The target was a TIGR02453 family protein from an unclassified Mesorhizobium.

Target sequence: MEQGVFFVYIGLDRCFAGVAWWQPGPELLRAMRKAIATKPAEFRGLTGTLKKAGLELDTEGCMKRAPRGFEQVTETDLAQAVRNRHFAVRHTIDPAGIHTSALVDELVDFTLRAKPLLDWGRAIQGKVSAS

Starting minibinder: QDRALIIFVPPEPSDDEEEIVEQFELVQALIDRYEAKGFRVIVAFTKNPDVSGEDFARRAREAQ

Backbone model:
């Protein structure tokens, strides 16, 4: 069973946190793309919520062209989203000069504000499993 | 159960000792905080400062 993950990366010059559906399998990925294409208002509700929390979906490693079956998706935000191969948000913090407890609070709180992305993917995954 | 993956770049021996201690304290505090919220915590180390999405996915699968 594929699962979304909360993650924290602790480097020497930066820390980041977020939520990811990393490399979902082909069935789940197709279902996510179908949800974007056929229920754009729900997807835009998700991305709007994330943006208010300072989060944007990662586009690294996306397809250069529309996936097969999604060529009709032409609005800029939706066309990008269906080309994504994973669905992840990150927030980067420079840890220099920040007290450890404040950094922990910021990382955990920011990750938890990204929970709607986890919930979005779980809802889609539940429908795939039910079929 | 929700999972929290903590990936840590260990400091080099030439780094300031106080910063090294602070980094380990940060990792421990994150473990404690996520466990208190009911997450299953997975801690992983990497020498690569540019952690890829593939590394995240692999480590998440290994924790199952």
């Amino acid at each position: 069973m594929e699962q979304g993950v909360f993650f924290v990366y602790i480097g020497l010059d930066r820390c980041f946190a977020g939520v990811a559906w990393w490399q979902p399998g082909p069935e789940l990925l197709r279902a996510m793309r179908k949800a974007i294409a056929t229920k754009p208002a729900e997807f835009r509700g998700l991305t709007g919520t994330l943006k208010k929390a300072g989060l944007e979906l990662d586009t690294e490693g996306c397809m250069k062209r529309a996936p097969r079956g999604f060529e009709q998706v032409t609005e800029t935000d939706l066309a990008q989203a269906v080309r994504n191969r994973h669905f992840a948000v990150r927030h980067t913090i420079d840890p220099a000069g920040i007290h450890t407890s404040a950094l922990v609070d910021e990382l955990v709180d920011f990750t938890l504000r990204a929970k709607p992305l986890l919930d979005w993917g779980r809802a889609i995954q539940g429908k795939v499993s039910a079929s | 159960q929700d999972r929290a993956l903590i990936i840590f770049v260990p400091p080099e021996p030439s780094d300031d000792e106080e910063e090294i201690v602070e980094q380990f304290e940060l990792v421990q505090a994150l473990i404690d905080r996520y466990e208190a919220k009911g997450f299953r915590v997975i801690v992983a180390f990497t020498k690569n400062p540019d952690v890829s999405g593939e590394d995240f996915a692999r480590r998440a699968r290994e924790a199952q």

All structures here were modeled, and every verdict on binding is a prediction drawn from them, not a measurement.

When L to I at position 5 was applied to the binder in the first trial, predicted binding stayed flat. On the binder's first strand, either residue made backbone hydrogen bonds to target F6 and V8. Isoleucine added side-chain contact with target F7, to no evident benefit. The starting design remained the template, the best design so far and the basis for the next trial.

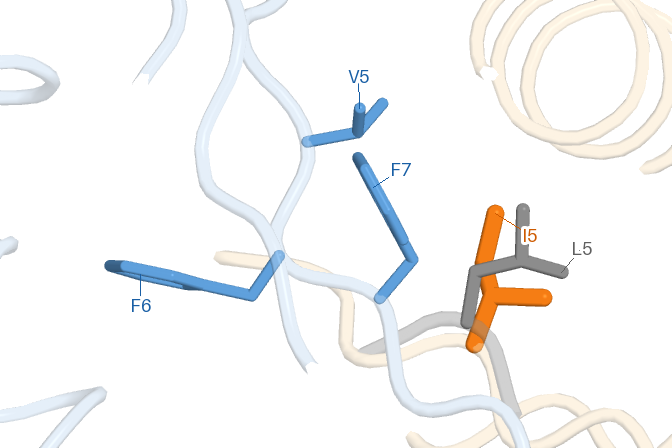
L to I at position 5, with the old side chain gray, the new one orange, and target V5, F6 and F7 blue. The close-ups each come from a single predicted structure, whose polar contacts are dashed; only those that persist from model to model count as bonds in the text.

The second trial evaluated V to P at position 51, and the result was a tighter predicted binder than the template. Proline, like valine, rested against target Y9 from a binder loop. With the partner unchanged, the gain may have come from the ring restricting the backbone and steadying the loop. This variant became the template.

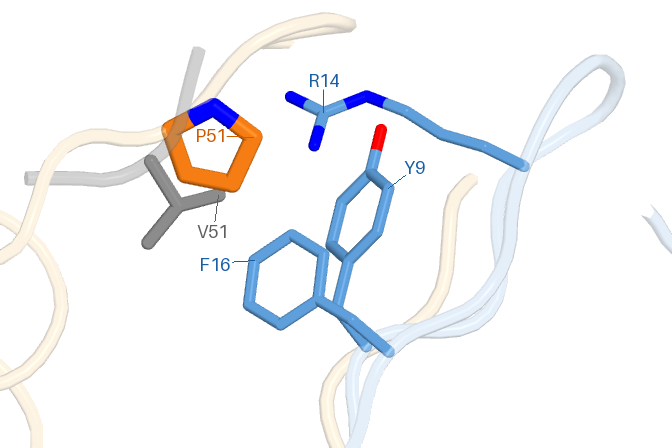
V to P at position 51, beside target Y9, R14 and F16.

Once L to T at position 5 and D to G at position 15 were introduced, the binder became far weaker in the prediction. T5 kept the strand's hydrogen bonds but lost the contact with target F7 that leucine made in this template. Binder R3 also lost its backbone bond to target F6, and binder D50 its salt bridge to target R14. Loop position 15 had no lasting target contact in either form, though glycine may have loosened the loop. The pair was dropped.

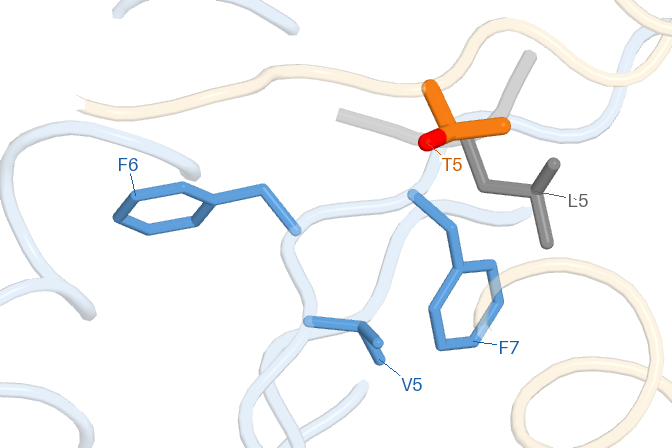
L to T at position 5, near target V5, F6 and F7.

With L to T at position 5 and P to V at position 51 applied in the fourth trial, predicted binding fell sharply. The model could not place the binder reliably, so no new contacts could be read. The variant amounted to the starting design with T5, which suggested that a small polar residue served poorly beside target F7 in that setting. The template stood.

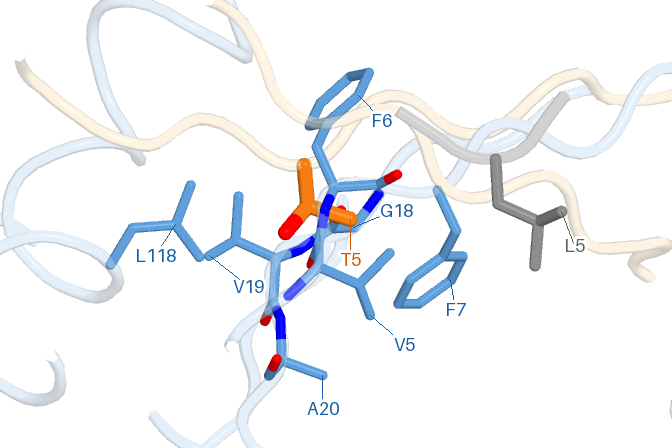
L to T at position 5, laid onto the earlier pose near target F6, F7 and A20.

Under evaluation next were L to H at position 30 and R to L at position 33, which gave a far looser predicted binder. In the template's first helix, L30 lay against target I10, V104 and L107, while R33 touched target V104 and V108 and formed a salt bridge with D105. The variant had no dependable pose. Putting a polar ring in a hydrophobic patch and removing a charge pair were both plausible causes, and neither substitution was kept.

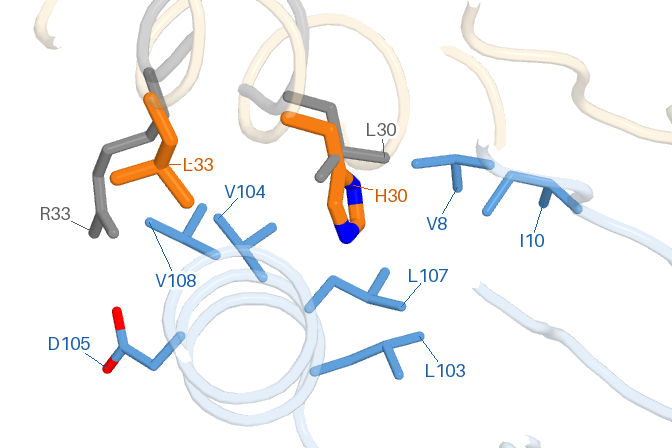
L to H at position 30 and R to L at position 33, laid onto the earlier pose by target I10, V104, D105 and L107.

Once K to R at position 37 was introduced, predicted binding was neither tighter nor weaker. Near the end of the binder's first helix, both side chains leaned on target V108 and L112. These nonpolar partners presumably met the hydrocarbon stem and gained little from a different charged tip. The template kept lysine.

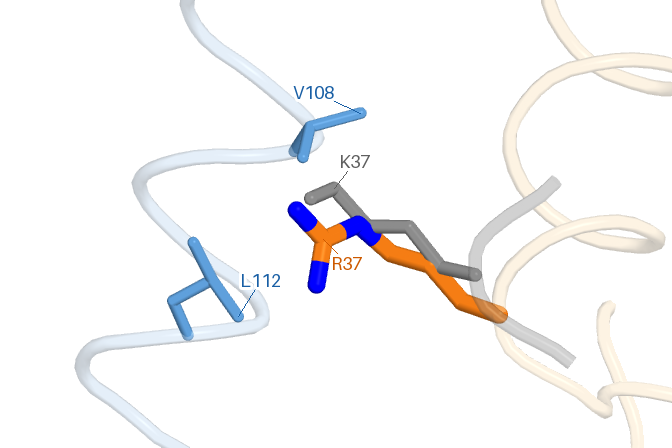
K to R at position 37, against target V108 and L112.

When L to T at position 5 and F to V at position 56 were applied in the seventh trial, predicted binding rose greatly. T5 again kept its backbone bonds and gave up target F7. On the binder's second helix, V56 reached the same target F7, Y9 and F16 as the larger phenylalanine. Binder E54 now met target W22, and the backbone of binder P51 bonded to target R14. A smaller residue may have let the binder settle closer to this aromatic surface. T5 had fared badly alongside F56, but V56 was never tested alone, so the credit belonged to the pair, which entered the template.

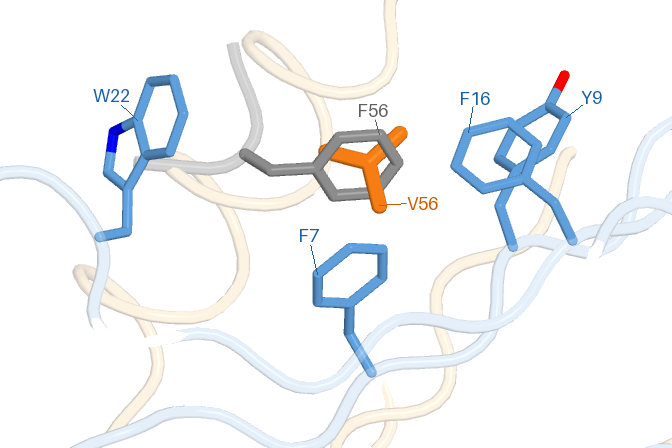
F to V at position 56, among target F7, Y9, F16 and W22.

The eighth trial evaluated R to A at position 33 with R to K at position 61, and the variant was predicted to bind more loosely. A33 only grazed target V104 and V108 and could not pair with D105. On the second helix, K61 still touched target V5 and bonded to the backbone of target W22, adding Q23, but lacked arginine's salt bridge to target E2. The loss of these charge pairs was a likely cost, and both arginines stayed.

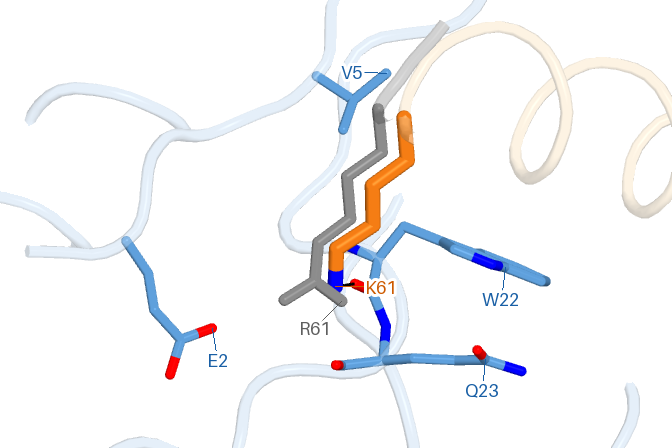
R to K at position 61, near target E2, V5, W22 and Q23.

Once F to Y at position 8 was introduced, the modeled binding became much weaker. Either ring on the binder's strand lay against target I10, and the only contact lost was between binder L26 and target T100. That hardly explained so large a fall. The added hydroxyl may have been poorly accommodated in nonpolar surroundings. Phenylalanine was retained.

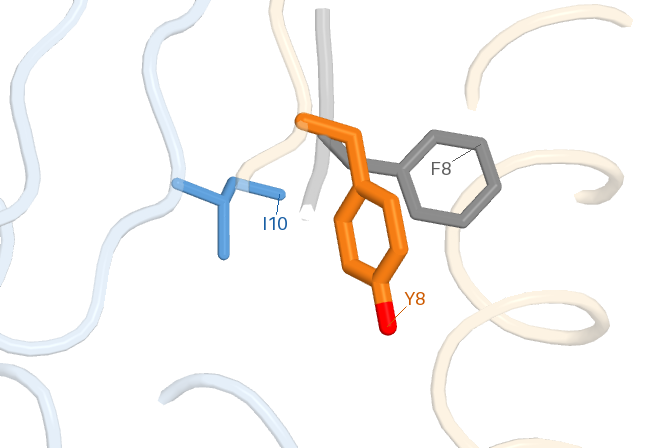
F to Y at position 8, beside target I10.

With T to I at position 5 and I to V at position 7 applied in the tenth trial, predicted binding went down. Both strand residues kept their backbone bonds, and they added contacts with target F7 and Y9 respectively. However, binder V9 lost its backbone bond to target I10, and binder N48 its bond to target Y9. The extra packing seemed to come at the expense of hydrogen bonding farther along the interface, and the template was unchanged.

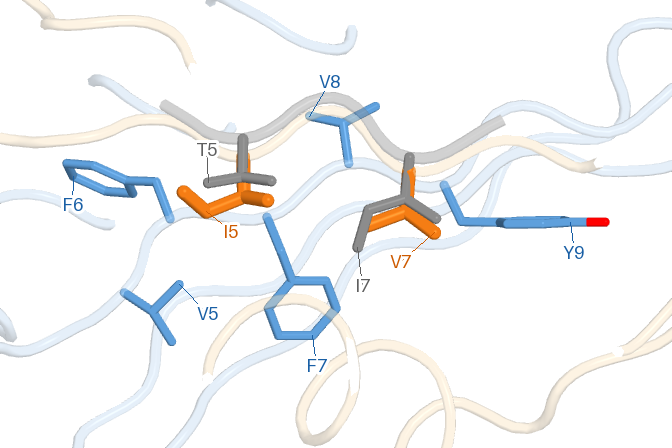
T to I at position 5 and I to V at position 7, along target F6, F7, V8 and Y9.

Evaluated together, P to V at position 10 and K to E at position 37 yielded a tighter predicted binder. Binder P10 had made no lasting target contact, and V10 only brushed target I10. E37 leaned on target V108, where lysine had last touched L112. The strand pairing also shifted: binder T5 gave up its backbone bonds to target F6 and V8, binder I7 bonded to F6, and binder A4 and I6 settled against that ring. Replacing proline restores a backbone NH and may have freed the strand to realign, though neither substitution was isolated. Both were carried forward.

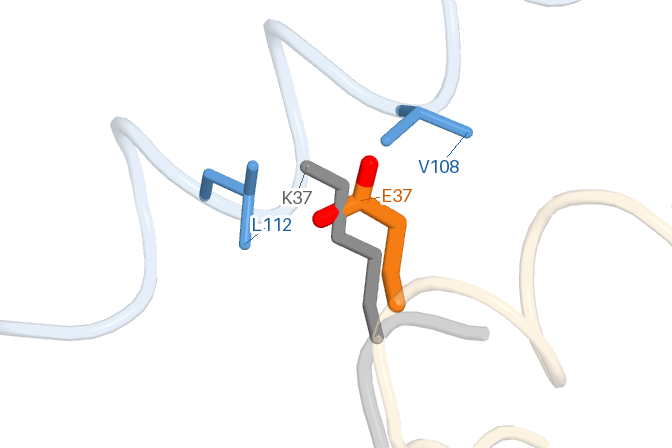
K to E at position 37, near target V108 and L112.

Once G to F at position 53 and A to L at position 57 were introduced on the second helix, predicted binding was essentially unchanged. Glycine had only skimmed target F16 and R90, whereas F53 pressed against them and against target F7 and G18. L57 added target A20 to alanine's partners, F7 and W22. Meanwhile, binder D2 lost its salt bridge to target R122, and binder R61 its bond to target Q23, perhaps offsetting the added packing. The template kept its small residues.

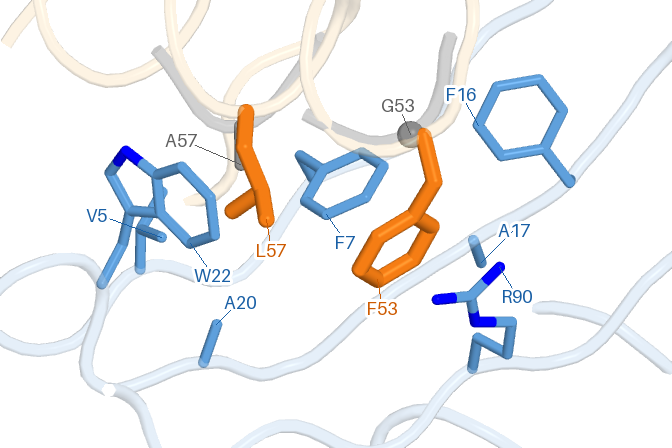
G to F at position 53 and A to L at position 57, facing target F7, F16, W22 and R90.

When A to R at position 36 and P to D at position 49 were applied in the thirteenth trial, predicted binding dropped steeply. No trustworthy pose emerged. A36, on the first helix, had made no lasting target contact, and P49, in a loop, had scarcely reached target Y9, so contacts did not explain the result. Proline may have been holding its loop in shape. The pair was discarded.

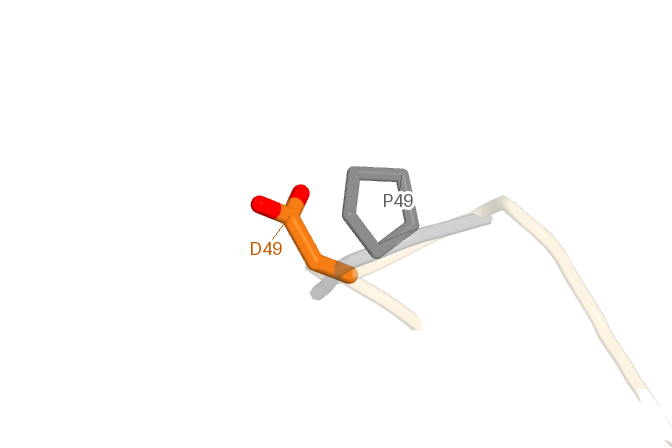
P to D at position 49, laid onto the earlier pose, with no target residue near enough to draw.

The fourteenth trial evaluated L to K at position 26, which made a much looser predicted binder. Leucine had reached from the first helix to target I10 and L103, whereas lysine lay against target I98 and H99 instead. Binder D2 also lost its salt bridge, and binder E54 came near the like-charged target E60. Burying a charge is costly, which probably kept lysine out of the hydrophobic site. Leucine stayed.

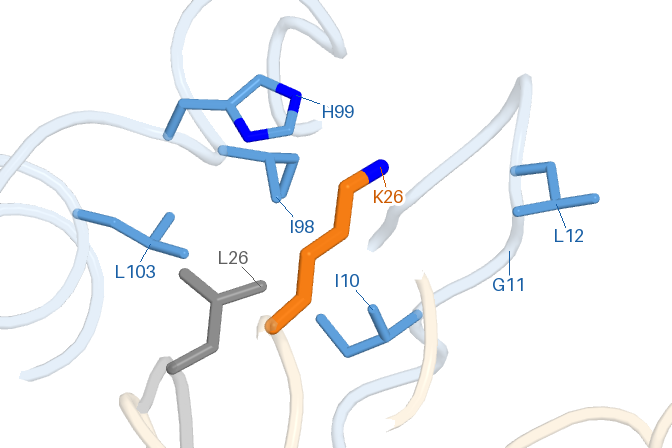
L to K at position 26, among target I10, I98, H99 and L103.

Once E to R at position 22 and P to V at position 51 were introduced, the binder was predicted to be far weaker. Its placement on the target became uncertain. In the template, E22 on the first helix had touched target L12, while P51 met target Y9 and bonded through its backbone to target R14. The fall agreed with the earlier preference for proline, although the charge reversal could have contributed. Neither was adopted.

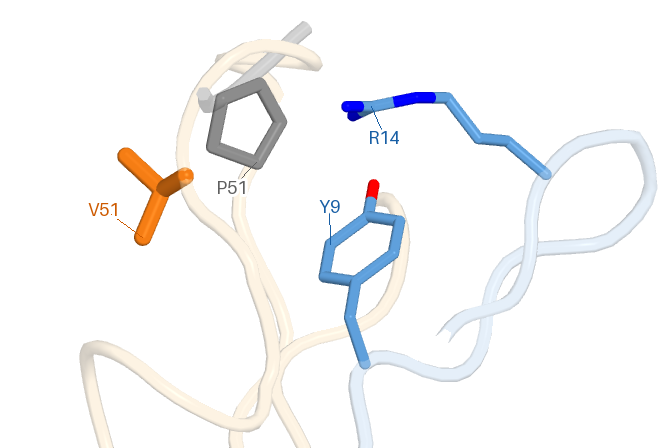
P to V at position 51, laid onto the earlier pose beside target Y9 and R14.

With E to K at position 22 and V to P at position 27 applied in the sixteenth trial, predicted binding went far down. K22 lost glutamate's contact with target L12. P27 only grazed target I10, which valine had rested on, and binder L30 lost I10 too. Proline interrupts helical hydrogen bonding and may have distorted the first helix, but the charge reversal could not be excluded as a cause. The template stood.

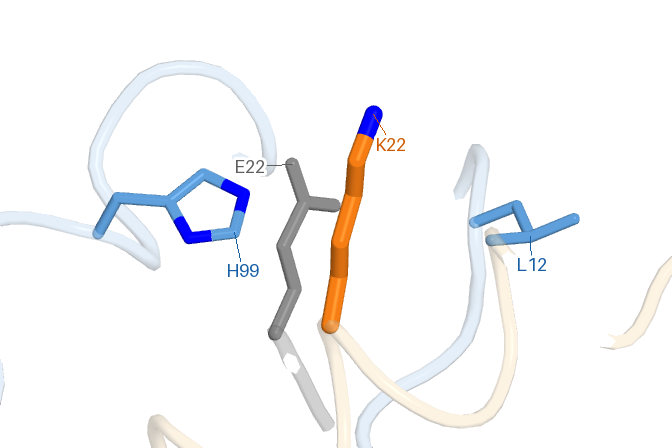
E to K at position 22, near target L12 and H99.

The best design overall came from the eleventh trial and carried T5, V10, E37, P51 and V56. It was predicted to bind far more tightly than the starting design, with a confidently modeled interface.

Final sequence: QDRATIIFVVPEPSDDEEEIVEQFELVQALIDRYEAEGFRVIVAFTKNPDPSGEDVARRAREAQ

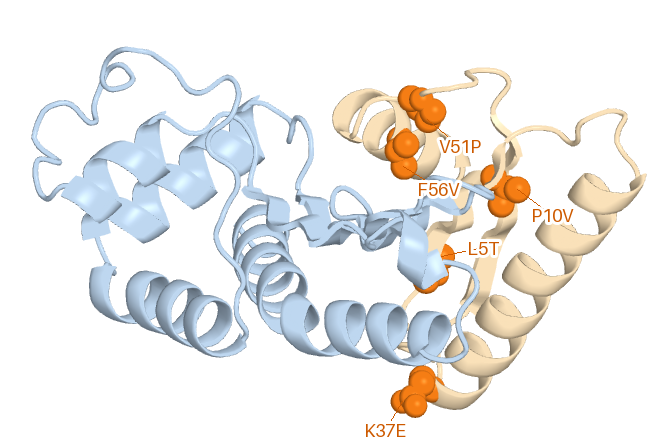
The final complex, with the target pale blue, the binder pale orange, and side chains that differ from the start as orange spheres.

The predictions favored a binder strand paired with target F6, V8 and I10, held by the backbone of binder I7 and V9. Around it, they favored nonpolar side chains at binder F8, L26, V27 and L30, covering target I10 and the helix bearing L103, V104 and L107. Binder Y34 and F39 extended that cover toward target T111 and L112, while position 37 accommodated long side chains of either charge.

On the aromatic surface of target F7, Y9, F16 and W22, the models preferred proline at binder position 51 and valine at 56, the latter together with T5. Extra bulk at 53 and 57 brought no net gain. At the edges, the favored design kept arginine at 33 for target D105 and at 61 for the backbone of target W22 and Q23.

The clearest things to avoid, by prediction, were a hydroxyl on the ring at binder position 8, lysine at 26 and a return to valine at 51. Histidine at 30, proline at 27, a positive charge at 22 and the loss of P49 were also suspect, though each was tested only alongside another substitution.